Edits to a nanobody directed at a DUF3194 protein

The target was a DUF3194 domain-containing protein from Thermofilaceae.

Target sequence: MSRPYFDGVVDLVLQYILKRVEEELPHDPSLQVAVSISMGEDWPYEFSIEVQLDSRVYDRERLEKTVNKIIEEAVKIAEKALREKGLAPLP

Starting nanobody, numbered sequentially along the chain: EVQLVESGGGLVQPGGSLRLSCAASGGTDTDYTMGWFRQAPGKEREFVAAIYMEKGTPAYADSVKGRFTISADNSKNTAYLQMNSLKPEDTAVYYCAKLRSDGSSDWGQGTLVTVSS

A model of the two together, with the target as the first chain:
Amino acid sequence: MSRPYFDGVVDLVLQYILKRVEEELPHDPSLQVAVSISMGEDWPYEFSIEVQLDSRVYDRERLEKTVNKIIEEAVKIAEKALREKGLAPLP
Amino acid sequence: EVQLVESGGGLVQPGGSLRLSCAASGGTDTDYTMGWFRQAPGKEREFVAAIYMEKGTPAYADSVKGRFTISADNSKNTAYLQMNSLKPEDTAVYYCAKLRSDGSSDWGQGTLVTVSS
């Protein structure tokens, strides 16, 4: 995931995730965010995003809903960016 | 034009600590993410840690969670990566990057971290 086919996609998705997490779960200094982004080595390249949130402020149900929403949004952004670079099949 | 200045790499024994710094020159905005990535010989570059500079929201890869801490000083447009409990597996060239919401990014030249007994 380091060469030109990934340039900008991981970066875009990571920035998006962090901004959206802050927008959805503001004012929480206890918030812990773990992000894993990967892509398969062969065509069609599969883009995988995992996000884990831990908080002493927001309950588990709120965290799970937030993760699911943000991952769904981030996957769409990643898929669009990959198609524009010719790295994913058209739908 | 944005320039990234990395510092803090070096040679350290297992269990040791290092602190990396990345300063972005030129910008006054905080709506960006400063990230650290690393690449070990023969491996793909991987995400390490990132911080959303406006609010200081950090994120970590699972492999470094609990050992590394990322922080920011917005007055200096600088992010810091405190690396504790270093393992030989942490040996890599560490790159900082400024990541913007429009998909553009700037990358540093990299700083070598070697963890060896």

Every structure and outcome here was computed, and none was measured in a laboratory.

Trial 1. Changing threonine 57 to arginine, in CDR2, appeared inconsequential for predicted binding. Thr57 had hydrogen-bonded to the target's Glu22. Arginine formed a salt bridge there, hydrogen-bonded to the backbone of Asp28 and lay against Leu31 and Val33. The added contacts brought no evident gain, and the starting design remained the parent, the best so far and the basis for further edits.

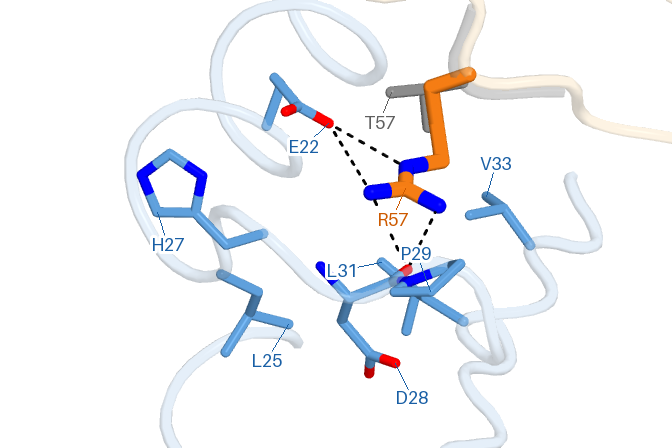
Threonine 57 to arginine near target Glu22, Asp28, Leu31 and Val33, with the old side chain gray, the new one orange and target residues blue. Each close-up shows one of several predicted models, with close polar atoms joined by dashes; some don't hold up in repeat predictions, and the text doesn't count them.

Trial 2. Changing aspartate 31 to glutamate, in CDR1, was expected to leave binding as it was. Aspartate had formed a salt bridge with the target's Lys19, which the longer glutamate only grazed. The bridge therefore seemed to contribute little. The parent was kept.

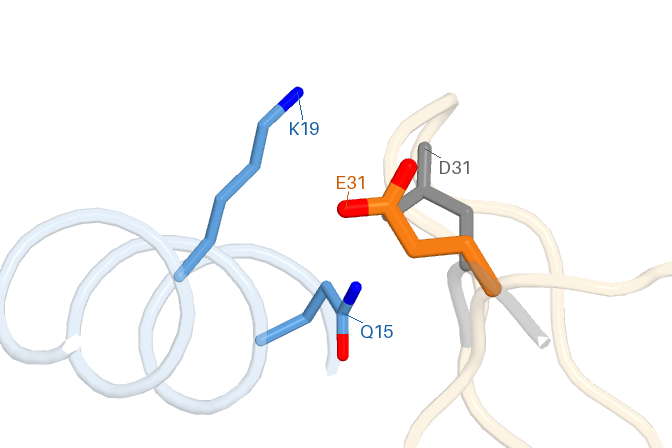
Aspartate 31 to glutamate, with target Gln15 and Lys19.

Trial 3. In the computational screen, changing serine 105 to alanine, in CDR3, was predicted to leave binding unchanged. Removing the hydroxyl cost a hydrogen bond to the target's Asp11, while the binder's Pro58 gained a backbone hydrogen bond with target Val33. The serine's bond was apparently dispensable or compensated for, and the parent stood.

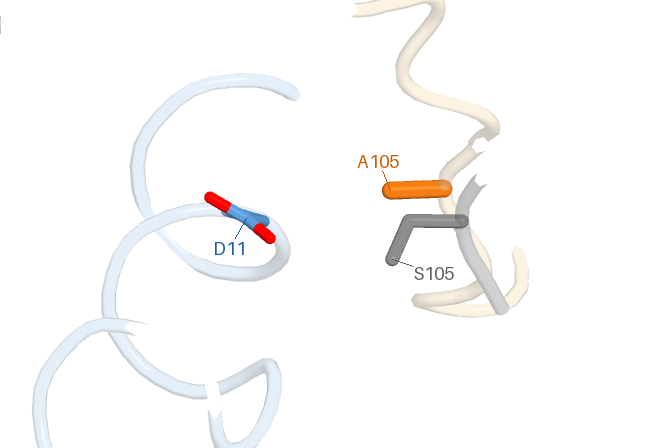
Serine 105 to alanine, with target Asp11.

Trial 4. Changing leucine 99 to phenylalanine, in CDR3, appeared neutral for modelled binding. Both side chains rested on the target's Asp11 and Leu14, suggesting that either hydrophobic group could cover this patch. The binder's Phe37 also reached target Val10, and its Tyr52 traded contact with target Glu22 for Leu18. The edit was not retained.

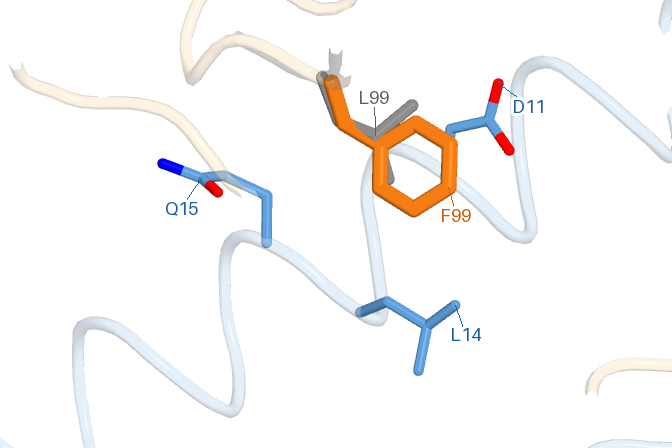
Leucine 99 to phenylalanine, with target Asp11, Leu14 and Gln15.

Trial 5. Changing lysine 55 to arginine and serine 105 to tyrosine was expected to weaken binding greatly. In the parent, CDR2's Lys55 lay against the target's Glu22, and Ser105 bonded to its Asp11. The variant could not be placed reliably on the target, and this trial alone could not separate the edits. Both were discarded.

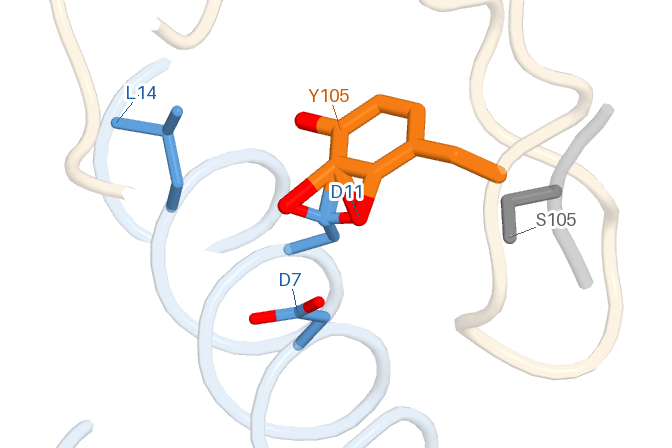
Serine 105 to tyrosine, with target Asp7, Asp11 and Leu14.

Trial 6. Changing alanine 59 to phenylalanine, in CDR2, was predicted to weaken binding severely. Alanine had sat against the target's Leu18 and Val33, between a helix and a strand. No dependable complex emerged with phenylalanine. Its greasy character suited the site, but the broad, rigid ring probably did not fit. The parent was kept.

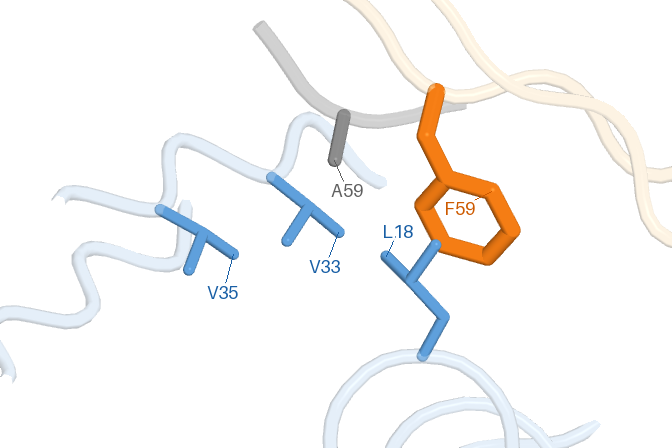
Alanine 59 to phenylalanine, with target Leu18, Val33 and Val35.

Trial 7. Changing threonine 33 to isoleucine, in CDR1, appeared to make little difference to computed binding. Hydrogen bonding to the target's Gln15 gave way to packing against Gln15 and Leu18. The binder shifted, bringing its Thr57 against target Leu31 and its Pro58 against target Gln32, with a backbone bond to Val33. These gains may have offset the loss. The parent stood.

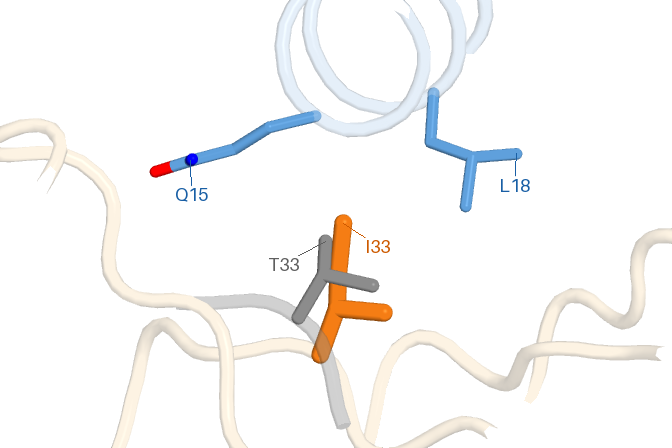
Threonine 33 to isoleucine, with target Gln15 and Leu18.

Trial 8. Changing serine 105 to tyrosine on its own was expected to weaken binding sharply. Where serine had bonded to the target's Asp11, tyrosine left no credible bound arrangement. Since alanine had been tolerated, bulk was a likelier cause than the lost bond. This rejected edit was enough to account for trial 5, leaving the effect of arginine 55 unknown.

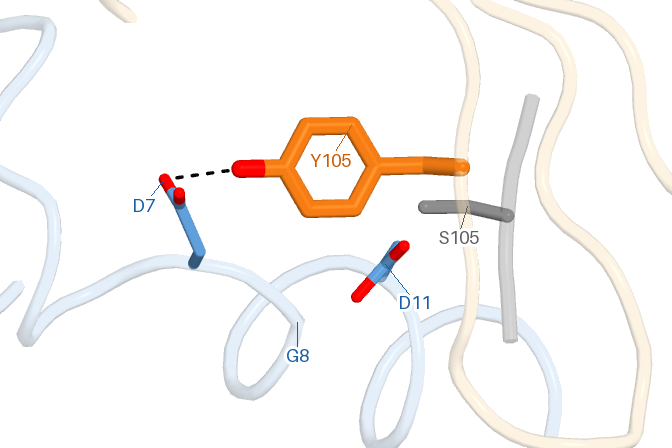
Serine 105 to tyrosine, with target Asp7, Gly8 and Asp11.

Trial 9. In the screen, changing threonine 57 to isoleucine and alanine 59 to valine was predicted to weaken binding greatly. The variant's placement was too uncertain to read contacts from. Isoleucine could not supply threonine's hydrogen bond to target Glu22, and valine, which branches close to the backbone, may have crowded target Leu18 and Val33. Either could have been responsible, and neither was kept.

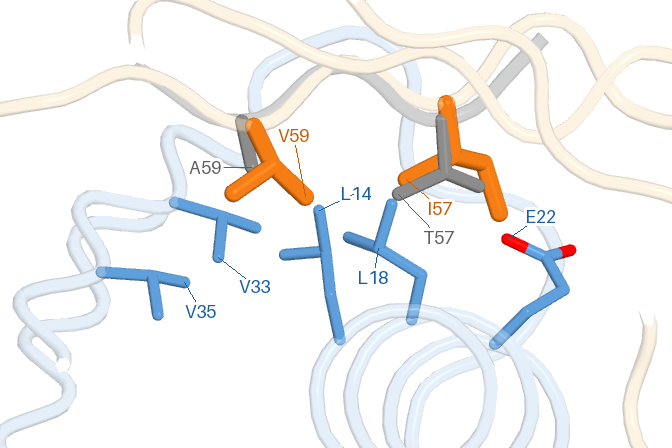
Alanine 59 to valine and threonine 57 to isoleucine, laid onto the parent's pose, with target Leu14, Leu18, Glu22, Val33 and Val35.

Trial 10. Changing aspartate 31 to asparagine appeared inconsequential for predicted binding. The neutral amide lost the salt bridge to target Lys19 and only brushed Gln15. Elsewhere, the binder's Pro58 met target Gln32 and bonded to the Val33 backbone, while its Asp62 approached the like-charged target Glu50. Again the bridge seemed optional. The parent was unchanged.

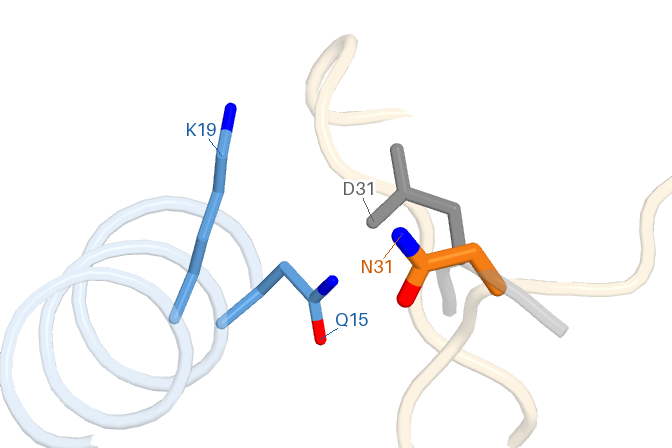
Aspartate 31 to asparagine, with target Gln15 and Lys19.

Trial 11. Changing proline 58 to threonine and alanine 59 to methionine, both in CDR2, was expected to improve binding. Position 58 scarcely met the target before or after. Methionine kept alanine's contacts with target Leu18 and Val33 and extended to Leu14, Ile17 and Val35. The binder's Thr57 also settled against Leu18, while its Thr33 lost a backbone bond to target Gln15. A flexible, unbranched chain plausibly filled the hydrophobic groove in a way phenylalanine could not, although neither edit was tried alone. This variant became the parent.

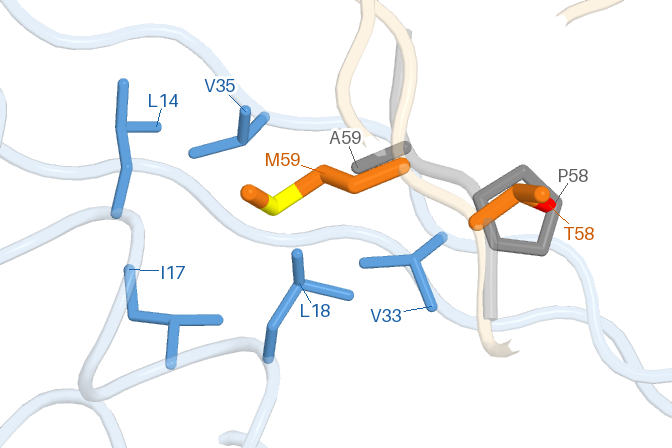
Alanine 59 to methionine and proline 58 to threonine, with target Leu14, Ile17, Leu18, Val33 and Val35.

Trial 12. Changing tyrosine 52 to lysine, in CDR2, was predicted to weaken binding severely. The ring had lain against the target's Lys19, and without it no reliable complex was found. Lysine probably both removed a flat packing surface and put one positive charge beside another. It was rejected.

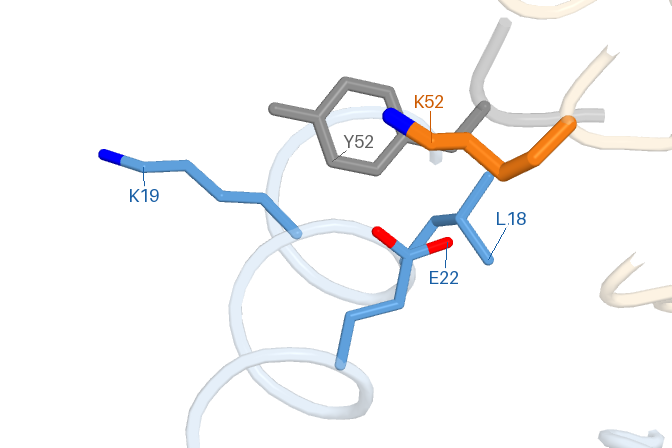
Tyrosine 52 to lysine, with target Leu18, Lys19 and Glu22.

Trial 13. Changing tyrosine 32 to alanine and threonine 33 to aspartate, in CDR1, appeared highly detrimental to modelled binding. Tyr32 had only skimmed the target's Gln15, while Thr33 bonded to Gln15 and touched Leu18. The variant had no trustworthy bound position. A charge beside that leucine may have been costly, or the loop may have needed its tyrosine for support. Both edits were dropped.

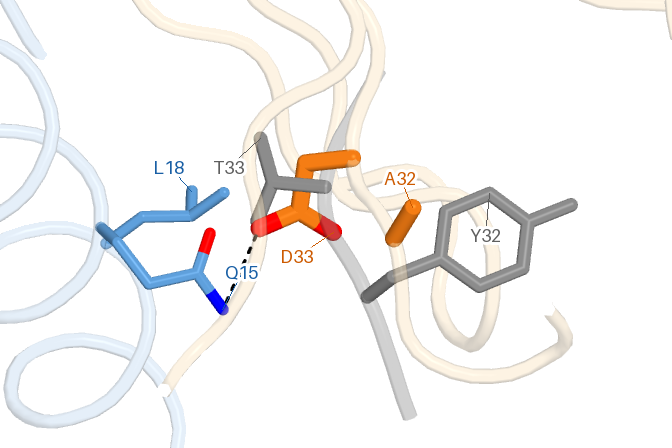
Threonine 33 to aspartate and tyrosine 32 to alanine, with target Gln15 and Leu18.

Trial 14. Changing threonine 57 to glutamine was expected to weaken binding. Glutamine preserved the packing against target Leu18 but lost the hydrogen bond to Glu22. Being polar was apparently not enough, since the side chain also had to engage that carboxylate. The parent was kept.

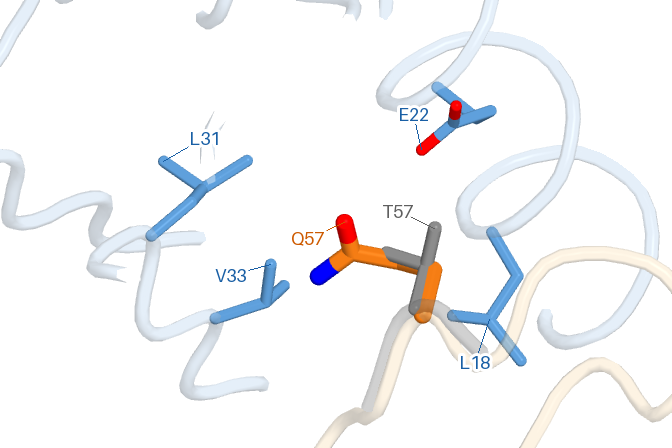
Threonine 57 to glutamine, with target Leu18, Glu22, Leu31 and Val33.

Trial 15. In the screen, changing threonine 33 to serine was predicted to strengthen binding. Serine kept the hydrogen bond to target Gln15 and, lacking a methyl group, gave up contact with Leu18. The contacts did not explain the gain, and simple crowding was doubtful because the larger isoleucine had been tolerated in the starting design. This variant became the parent.

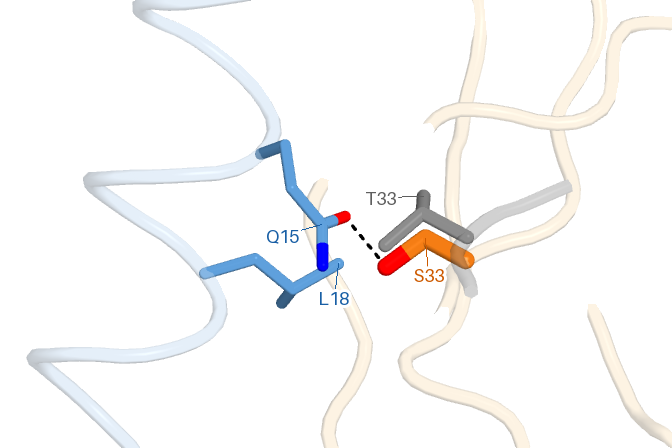
Threonine 33 to serine, with target Gln15 and Leu18.

Trial 16. Changing threonine 57 to arginine in this parent appeared beneficial to predicted binding. Arginine still lay against target Leu18 and Glu22, replaced the hydrogen bond to Glu22 with a salt bridge, and reached Leu31 and the Asp28 backbone. The binder's Arg45 lost a salt bridge to target Asp7, and its Tyr52 lost contact with Glu22. The same edit had been neutral in trial 1, so the intervening edits may have positioned it better. It was carried forward.

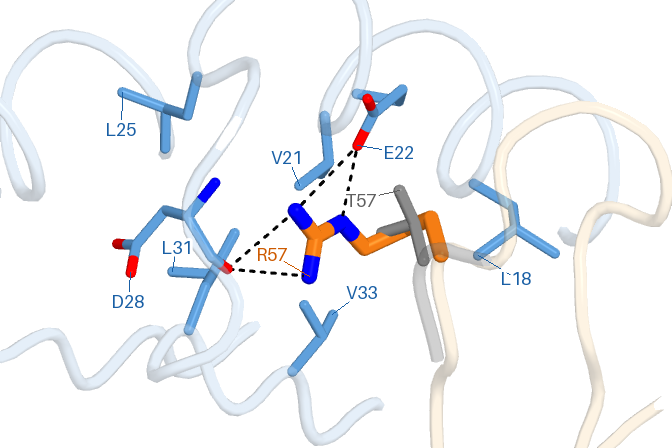
Threonine 57 to arginine, with target Leu18, Glu22, Asp28 and Leu31.

Trial 17. Changing leucine 99 to lysine was expected to weaken binding greatly. Leucine had rested on the target's Asp11, yet offering an opposite charge yielded no convincing complex. Given the tolerance of phenylalanine, the position probably needed hydrophobic cover more than an ion pair. The parent stood.

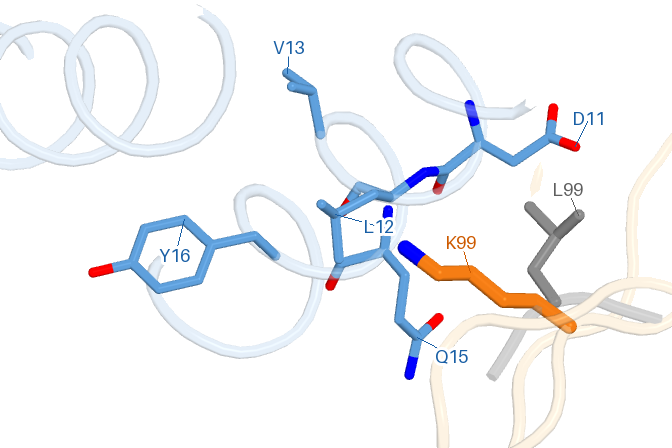
Leucine 99 to lysine, laid onto the parent's pose, with target Asp11, Leu12 and Gln15.

Trial 18. Changing tyrosine 52 to arginine was predicted to weaken binding severely. Tyrosine had covered the target's Leu18 and Lys19, whereas the arginine variant could not be placed with confidence. As with lysine, losing the ring and adding positive charge near Lys19 were the likely causes. The edit was discarded.

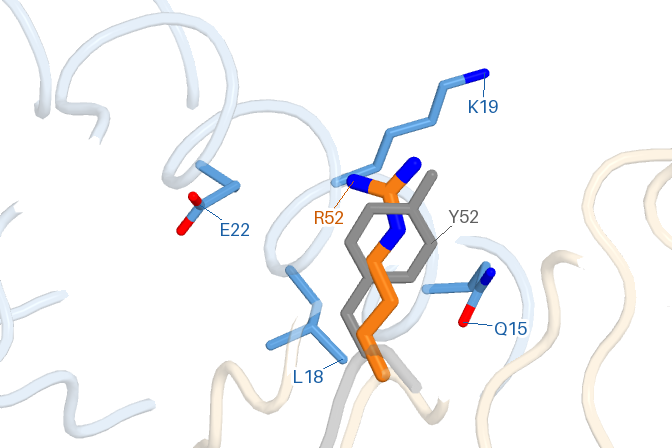
Tyrosine 52 to arginine, with target Gln15, Leu18, Lys19 and Glu22.

The best design came from trial 16 and carried the edits threonine 33 to serine, threonine 57 to arginine, proline 58 to threonine and alanine 59 to methionine. Its predicted binding was far better than that of the start, with moderate confidence in the modelled interface.

Final sequence: EVQLVESGGGLVQPGGSLRLSCAASGGTDTDYSMGWFRQAPGKEREFVAAIYMEKGRTMYADSVKGRFTISADNSKNTAYLQMNSLKPEDTAVYYCAKLRSDGSSDWGQGTLVTVSS

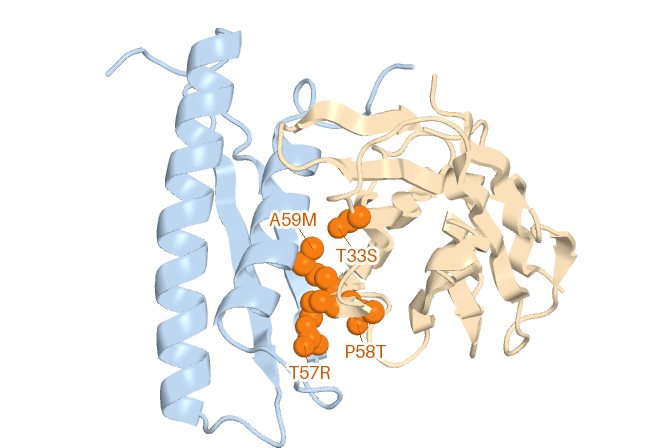
The final complex, with the target pale blue, the binder pale orange and the side chains that differ from the start as orange spheres.

The predictions favored a binder that filled the target's groove of Leu14, Ile17, Leu18, Val33 and Val35 with a flexible hydrophobic side chain, here Met59 alongside Thr58. The binder's Phe37 and Phe47 also covered target Leu14, and its Tyr60 paired through the backbone with target Val33 and Val35, though these framework positions were never varied. Around this core, the predictions favored binder Arg57 reaching target Glu22 and the Asp28 backbone, Tyr52 lying over target Leu18 and Lys19, and Ser33 bonding to target Gln15. Beside target Asp11, they favored a hydrophobic residue at binder position 99 and a small one at 105, while position 31 was permissive. They disfavored positive charge at 52 or 99, aromatic bulk at 59 or 105, and glutamine at 57, as well as Ile57 combined with Val59 and Ala32 combined with Asp33.